The starting design is a 63-residue helical minibinder set against a CpXC domain-containing protein from Floccifex.

Target sequence: MELTKIVCPKCQHKNTNKIFKQVTVDHLEKILNQSLFKFKCRQCGYEALLDYSLQYQDDDKKIVIYYVTNPEELNEVMDLLEDETVICETKGYICRVVCSQEDLIEKINIFNSGRDDRIIEIIKVFFYKQIQNEFQVDAIRYKDNEIQFYYQGFKQGSIPFEDSLYEQVSKQYPNLKQDVRIDFDWAVEAIL

Starting binder: MSNIEILFLYYILLVRFGAEDEFIENLPNIETLEEGEEYVRPLFKRVGASEEKIEEAVEKARQ

Predicted complex (target, then binder):
Amino acid sequence: MELTKIVCPKCQHKNTNKIFKQVTVDHLEKILNQSLFKFKCRQCGYEALLDYSLQYQDDDKKIVIYYVTNPEELNEVMDLLEDETVICETKGYICRVVCSQEDLIEKINIFNSGRDDRIIEIIKVFFYKQIQNEFQVDAIRYKDNEIQFYYQGFKQGSIPFEDSLYEQVSKQYPNLKQDVRIDFDWAVEAIL
Amino acid sequence: MSNIEILFLYYILLVRFGAEDEFIENLPNIETLEEGEEYVRPLFKRVGASEEKIEEAVEKARQ
Repeated sequence: MELTKIVCPKCQHKNTNKIFKQVTVDHLEKILNQSLFKFKCRQCGYEALLDYSLQYQDDDKKIVIYYVTNPEELNEVMDLLEDETVICETKGYICRVVCSQEDLIEKINIFNSGRDDRIIEIIKVFFYKQIQNEFQVDAIRYKDNEIQFYYQGFKQGSIPFEDSLYEQVSKQYPNLKQDVRIDFDWAVEAIL
Repeated sequence: MSNIEILFLYYILLVRFGAEDEFIENLPNIETLEEGEEYVRPLFKRVGASEEKIEEAVEKARQ
């Protein structure tokens, strides 16, 4: 936990705000409801979301997720982790990099459900292949035990998530490659 | 289509008719393309899919 000073853009009051750049399961509820990123001016009540990079770690599940907010920082983290993928596997840790708070929350929920995010991304690709000619989609989410399709921030539709389909995909792909960026594009290549 | 892609095709079509739960219950027992066709045809008929739509789905799966 770090303390930082934030000048309210509305009333100029100098606020002291808590920032959590290294977080664990103890902060999980605040991550999931986004209160970890919330700013509220004590003087005038102005509210905003702060967006900053952080590391989420779960030592019981052996998961590390790096959330990065800008492209330069992403390149630095990716270069550093190029050798860390091997080290993570040797120590039994899963290592991931995400670039949005929505992706951070989604990854945490996948791992907390005891599921493999590589299989979830492949499932998104299989569903997309069947619906791509019916409506426009620019984002696909695993959320609320569903696969949800979005266009320009609006939900276009959803399909229930089924454990039976997850198990079938898991059986088809028993030897998936490890990587730190596990997303839709990675999954497209993985099923070729 | 691969076998896994066929399962996703049938699942999505059955979701649209509200009949996906029965398909999912029997999914572990479906091992071949022919078993899949035999299982889904009566499901589609029971929920009111036309014969034309049923044959279209099965033919797509065979490709």

The binder's first helix lays I4, F8, Y11 and I12 across a largely hydrophobic target surface that includes F126, F127, I159, L165 and V169. Binder E5 and R16 form salt bridges with target K129 and E134, while I24 and L27 add contacts from the second helix. All edits are to the binder, and residues numbered above 100 belong to the target.

Nothing here is measured in a lab: structures and outcomes are both computed predictions. Each trial edits the current lead, initially the starting design.

## Trial 1

Problem: I12 rests against target F127, Q130 and I159, while E20 grazes P160 and E162. How does I12A/E20R fare?

Solution: It scores far below the current lead, with no reliable placement on the target. Alanine probably covers too little hydrophobic surface, though E20R may contribute.

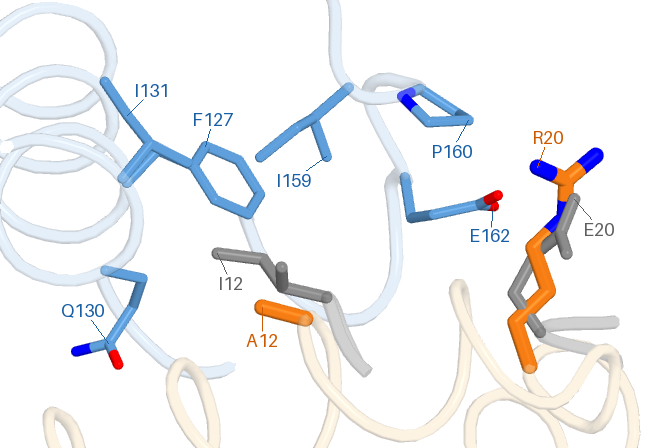
I12A/E20R near target F127, I159 and E162, with old side chains gray, new ones orange and target residues blue. In every panel, a dashed line is a polar contact in that particular model; a bond that most other predictions lack is treated as absent in the text.

## Trial 2

Problem: E5 meets target F126 and K129, F8 nestles among I123, F126, F127, L165 and V169, and V15 touches P160. What does E5D/F8R/V15P do?

Solution: The variant scores far below the current lead, and its pose is uncertain. Burying a charge and putting proline in a helix are both plausible causes.

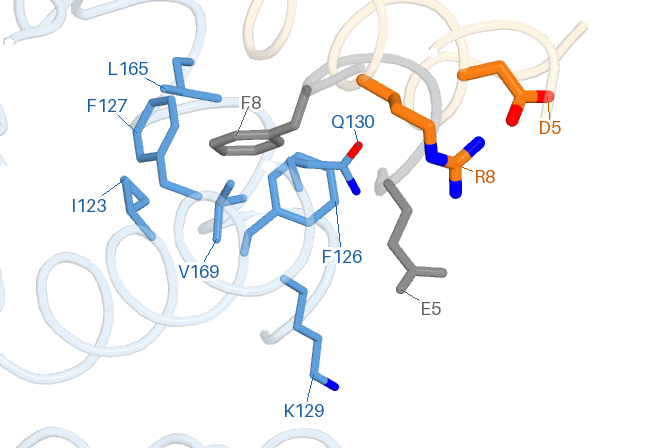
F8R and E5D beside target F126, F127 and K129.

## Trial 3

Problem: L7 touches target Q168, and D21 lies near the like-charged E162. Y11 contacts F127, I159 and L165 and hydrogen-bonds to E162 and the P160 backbone. What follows from L7F/Y11V/D21K?

Solution: This scores far below the current lead. No dependable pose emerges, perhaps because valine has neither tyrosine's reach nor its hydroxyl.

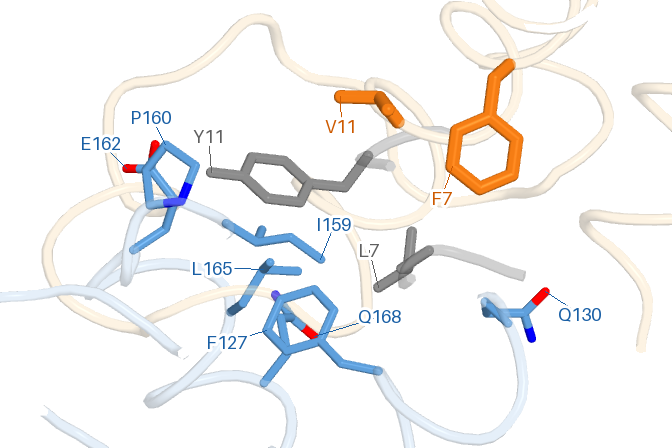
Y11V and L7F, laid onto the earlier design's pose, near target P160, E162 and Q168.

## Trial 4

Problem: E5 pairs with target K129, L7 leans on Q168, and L9 on Q130. How does E5L/L7F/L9I compare?

Solution: It scores far below the current lead and cannot be placed with confidence. Removing the salt-bridging charge or adding bulk at position 7 could be responsible.

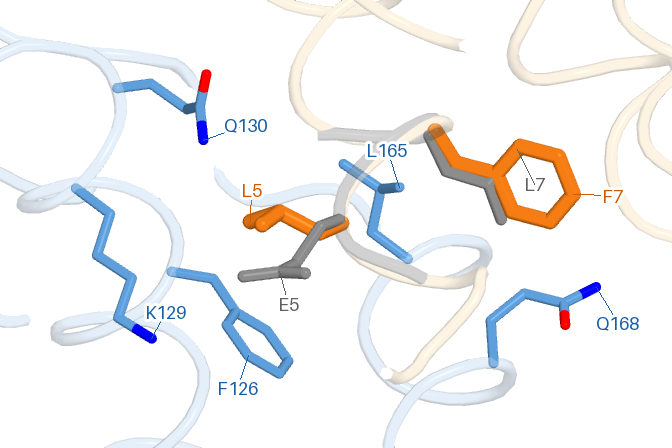
E5L and L7F with target F126, K129 and Q168.

## Trial 5

Problem: L9 touches target Q130, and I12 touches F127, Q130 and I159. In the third helix, Y39 and V47 make no lasting target contact. What does L9Y/I12V/Y39F/V47A do?

Solution: It scores above the current lead, and all four edits carry forward. Y9 stays against Q130, while V12 keeps F127 and Q130 but gives up I159. These contacts do not explain the gain.

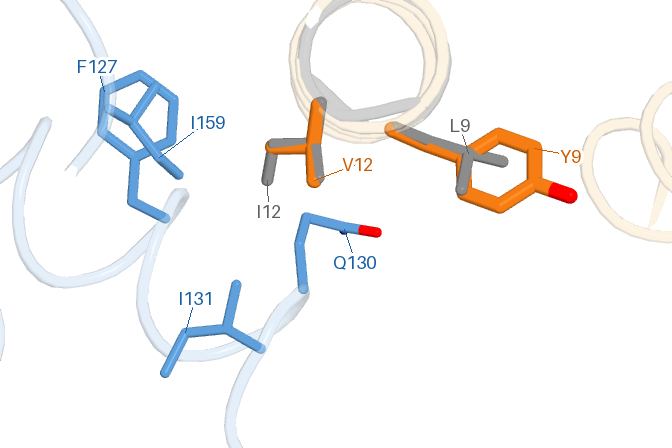
I12V and L9Y beside target F127, Q130 and I159.

## Trial 6

Problem: F8 occupies the target's hydrophobic pocket, and R16 pairs with E134. Where does F8M/R16H land?

Solution: The pair scores below the current lead. M8 misses I123 and V169, and H16 holds no steady contact. V12 reaches I159, but L7 leaves Q168 and Y11 loses its hydrogen bond to E162. A less filled pocket and the missing salt bridge likely both matter.

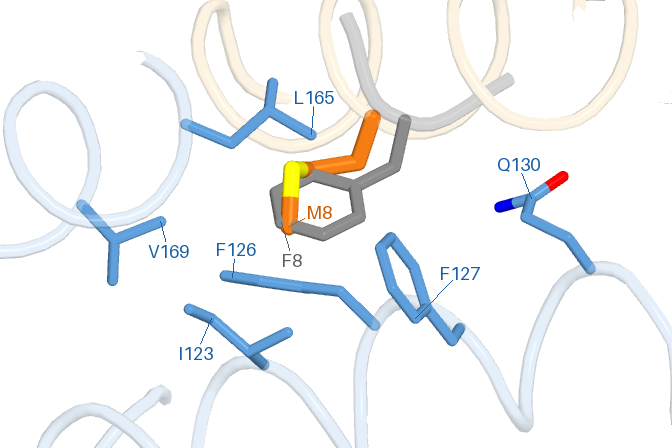
F8M among target I123, F126, F127, L165 and V169.

## Trial 7

Problem: Y9 lies against target Q130, V12 against F127 and Q130, and V15 against P160. What comes of Y9L/V12H/V15I?

Solution: The result scores far below the current lead. L9 retains Q130, H12 trades its F127 contact for a hydrogen bond to E134, and I15 only brushes I159 and P160. The new polar bond may be poor compensation for lost hydrophobic packing.

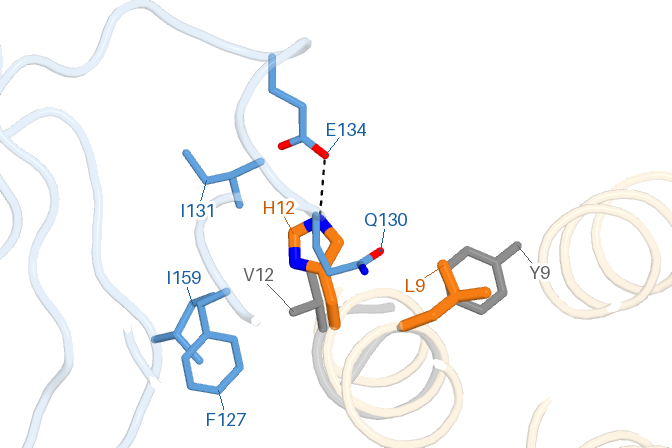
V12H and Y9L near target F127, Q130 and E134.

## Trial 8

Problem: I4 contacts target F126, Q168 and V169, F8 sits in the neighboring pocket, and Y9 touches Q130. How does I4W/F8W/Y9Q fare?

Solution: It scores far below the current lead, without a trustworthy pose. Two tryptophans one helical turn apart may overcrowd this surface.

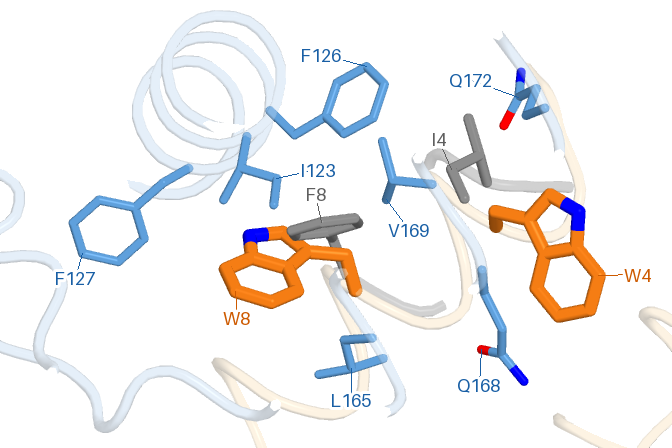
F8W and I4W with target F126, F127, Q168 and V169.

## Trial 9

Problem: E5 bridges to target K129, F8 fills the pocket, V12 meets F127 and Q130, and V15 meets P160. What does E5A/F8V/V12I/V15L do?

Solution: Together they score below the current lead. A5 loses the salt bridge and V8 loses I123 and V169. The Y11 hydrogen bond to E162 and the I24 contact with L165 also go. L15 keeps P160, I12 adds I159, and L27 gains a backbone hydrogen bond to Q168, apparently too little to offset the losses.

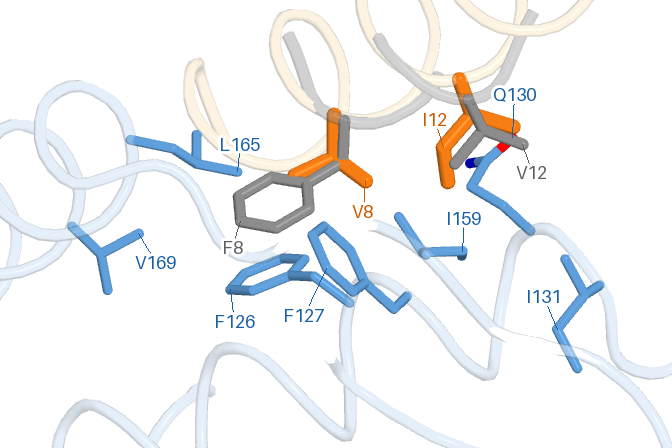
F8V and V12I beside target F126, F127, I159 and L165.

## Trial 10

Problem: E5 touches target F126 and K129, F8 spans the pocket from I123 to V169, and V12 rests on F127 and Q130. How does E5D/F8Y/V12I compare?

Solution: It scores below the current lead. Yet D5 keeps the salt bridge, Y8 keeps the pocket contacts and hydrogen-bonds to the L165 backbone, and I12 adds I159. The contacts leave the drop unexplained, although burying a hydroxyl may carry a cost.

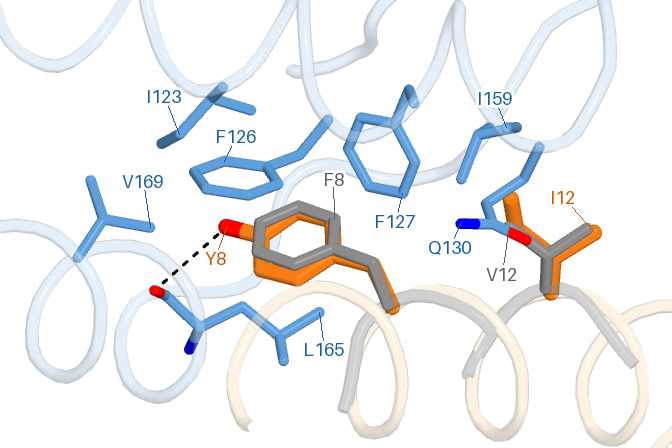
F8Y and V12I near target F127, I159 and L165.

## Trial 11

Problem: L7 leans on target Q168, and R16 pairs with E134. What follows from L7M/R16S?

Solution: This variant scores below the current lead. M7 touches both L165 and Q168, but S16 has no stable partner. Elsewhere, I4 loses Q168, I24 loses L165, and Y11 loses its hydrogen bond to E162. The absent salt bridge is a plausible contributor, as in trial 6.

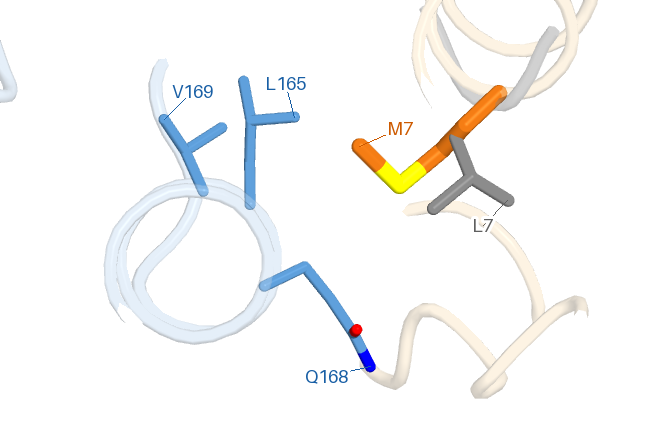
L7M beside target L165, Q168 and V169.

## Trial 12

Problem: L7 contacts target Q168, while the loop residue E31 has no regular target partner. Where does L7V/E31K land?

Solution: It scores above the current lead and replaces it. V7 just skims L165, and K31 still has no partner. A smaller residue at position 7 may let the helix settle, or the charge change may help, but neither edit is tested alone.

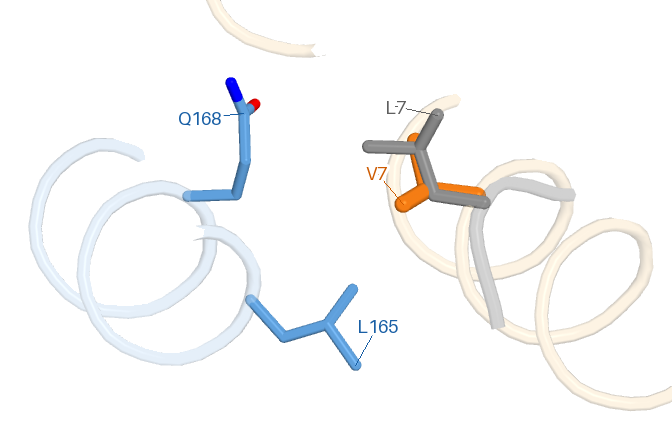
L7V with target L165 and Q168.

## Trial 13

Problem: E20 grazes target E162, while F17 in the first helix and A57 in the fourth make no lasting target contact. What does F17Y/E20S/A57I do?

Solution: The trio scores above the current lead and is carried forward. None of the new residues steadily touches the target, and Y11 loses its hydrogen bond to E162. Contacts offer no clear explanation, though removing a negative charge near E162 might ease repulsion.

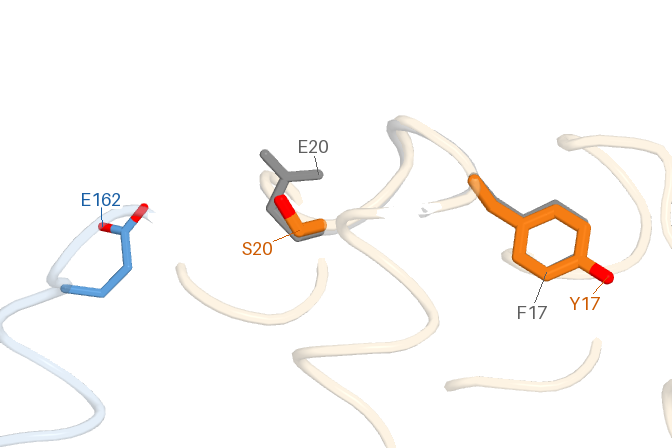
E20S and F17Y with target E162.

## Trial 14

Problem: E5 pairs with target K129, F8 fills the pocket, Y9 touches Q130, and Y11 lies among F127, I159, E162 and L165, hydrogen-bonding to the P160 backbone. How does E5D/F8A/Y9W/Y11W fare?

Solution: It scores far below the current lead, and no reliable pose is found. Alanine probably leaves the pocket empty, and tryptophan may not fit the site of Y11.

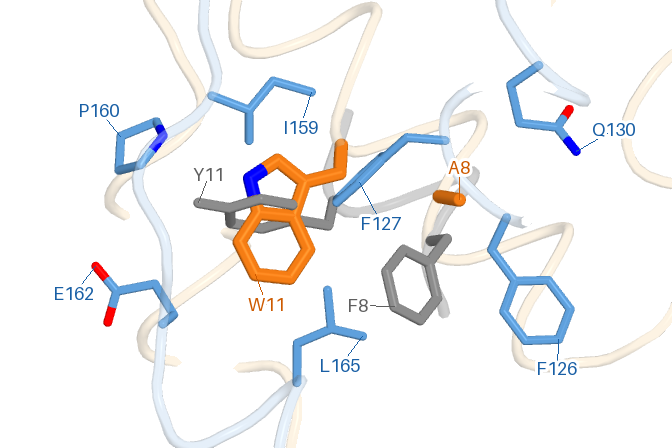
Y11W and F8A near target F127, I159, P160 and L165.

## Trial 15

Problem: F8 sits in the pocket, R16 bridges to target E134, and L27 rests on S164 and Q168. What comes of F8L/R16K/L27F?

Solution: These edits score far below the current lead. The binder shifts, L8 retains only F127, K16 and F27 hold no steady contacts, and I24 loses a backbone hydrogen bond to S164. Preserving charge and hydrophobicity seems insufficient when side-chain shapes change.

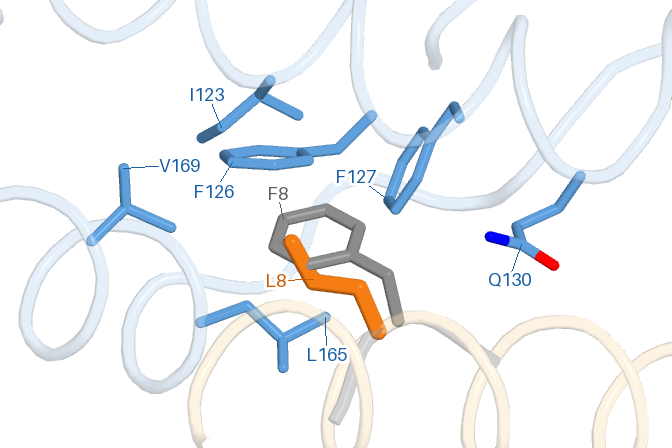
F8L among target I123, F126, F127, L165 and V169.

## What this target wants

The best design comes from trial 13 and carries L7V/L9Y/I12V/F17Y/E20S/E31K/Y39F/V47A/A57I. It scores far above the starting design, and its interface is predicted with confidence.

Final binder: MSNIEIVFYYYVLLVRYGASDEFIENLPNIKTLEEGEEFVRPLFKRAGASEEKIEEIVEKARQ

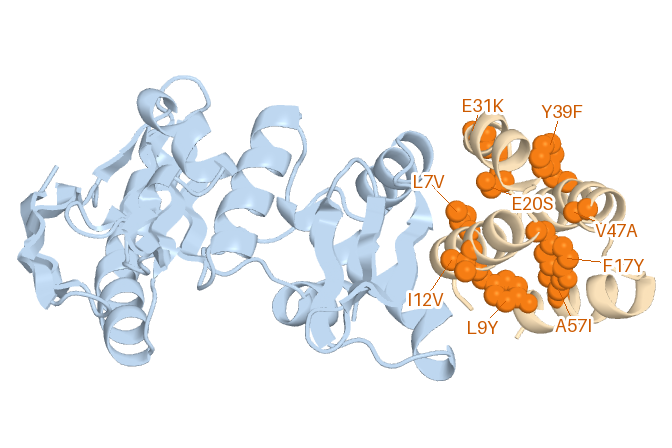
The final complex, with the target pale blue, the binder pale orange and side chains that differ from the start as orange spheres.

The predictions favor a hydrophobic helix face built around binder F8, seated among target I123, F126, F127, L165 and V169, and Y11, which hydrogen-bonds to the P160 backbone. The Y11 bond to E162 appears dispensable. Aliphatic side chains at binder positions 4, 12, 15, 24 and 27 surround these rings, and Y9 lies on target Q130. At the edges, the predictions favor E5 facing K129 and R16 facing E134, along with a compact residue at position 7.

They disfavor replacing F8 or Y11, removing either salt bridge, adding large rings at positions 4, 7 or 27, placing alanine or histidine at 12, and putting proline in the contact helix. Because every trial combines edits, these preferences are inferred from patterns rather than isolated effects.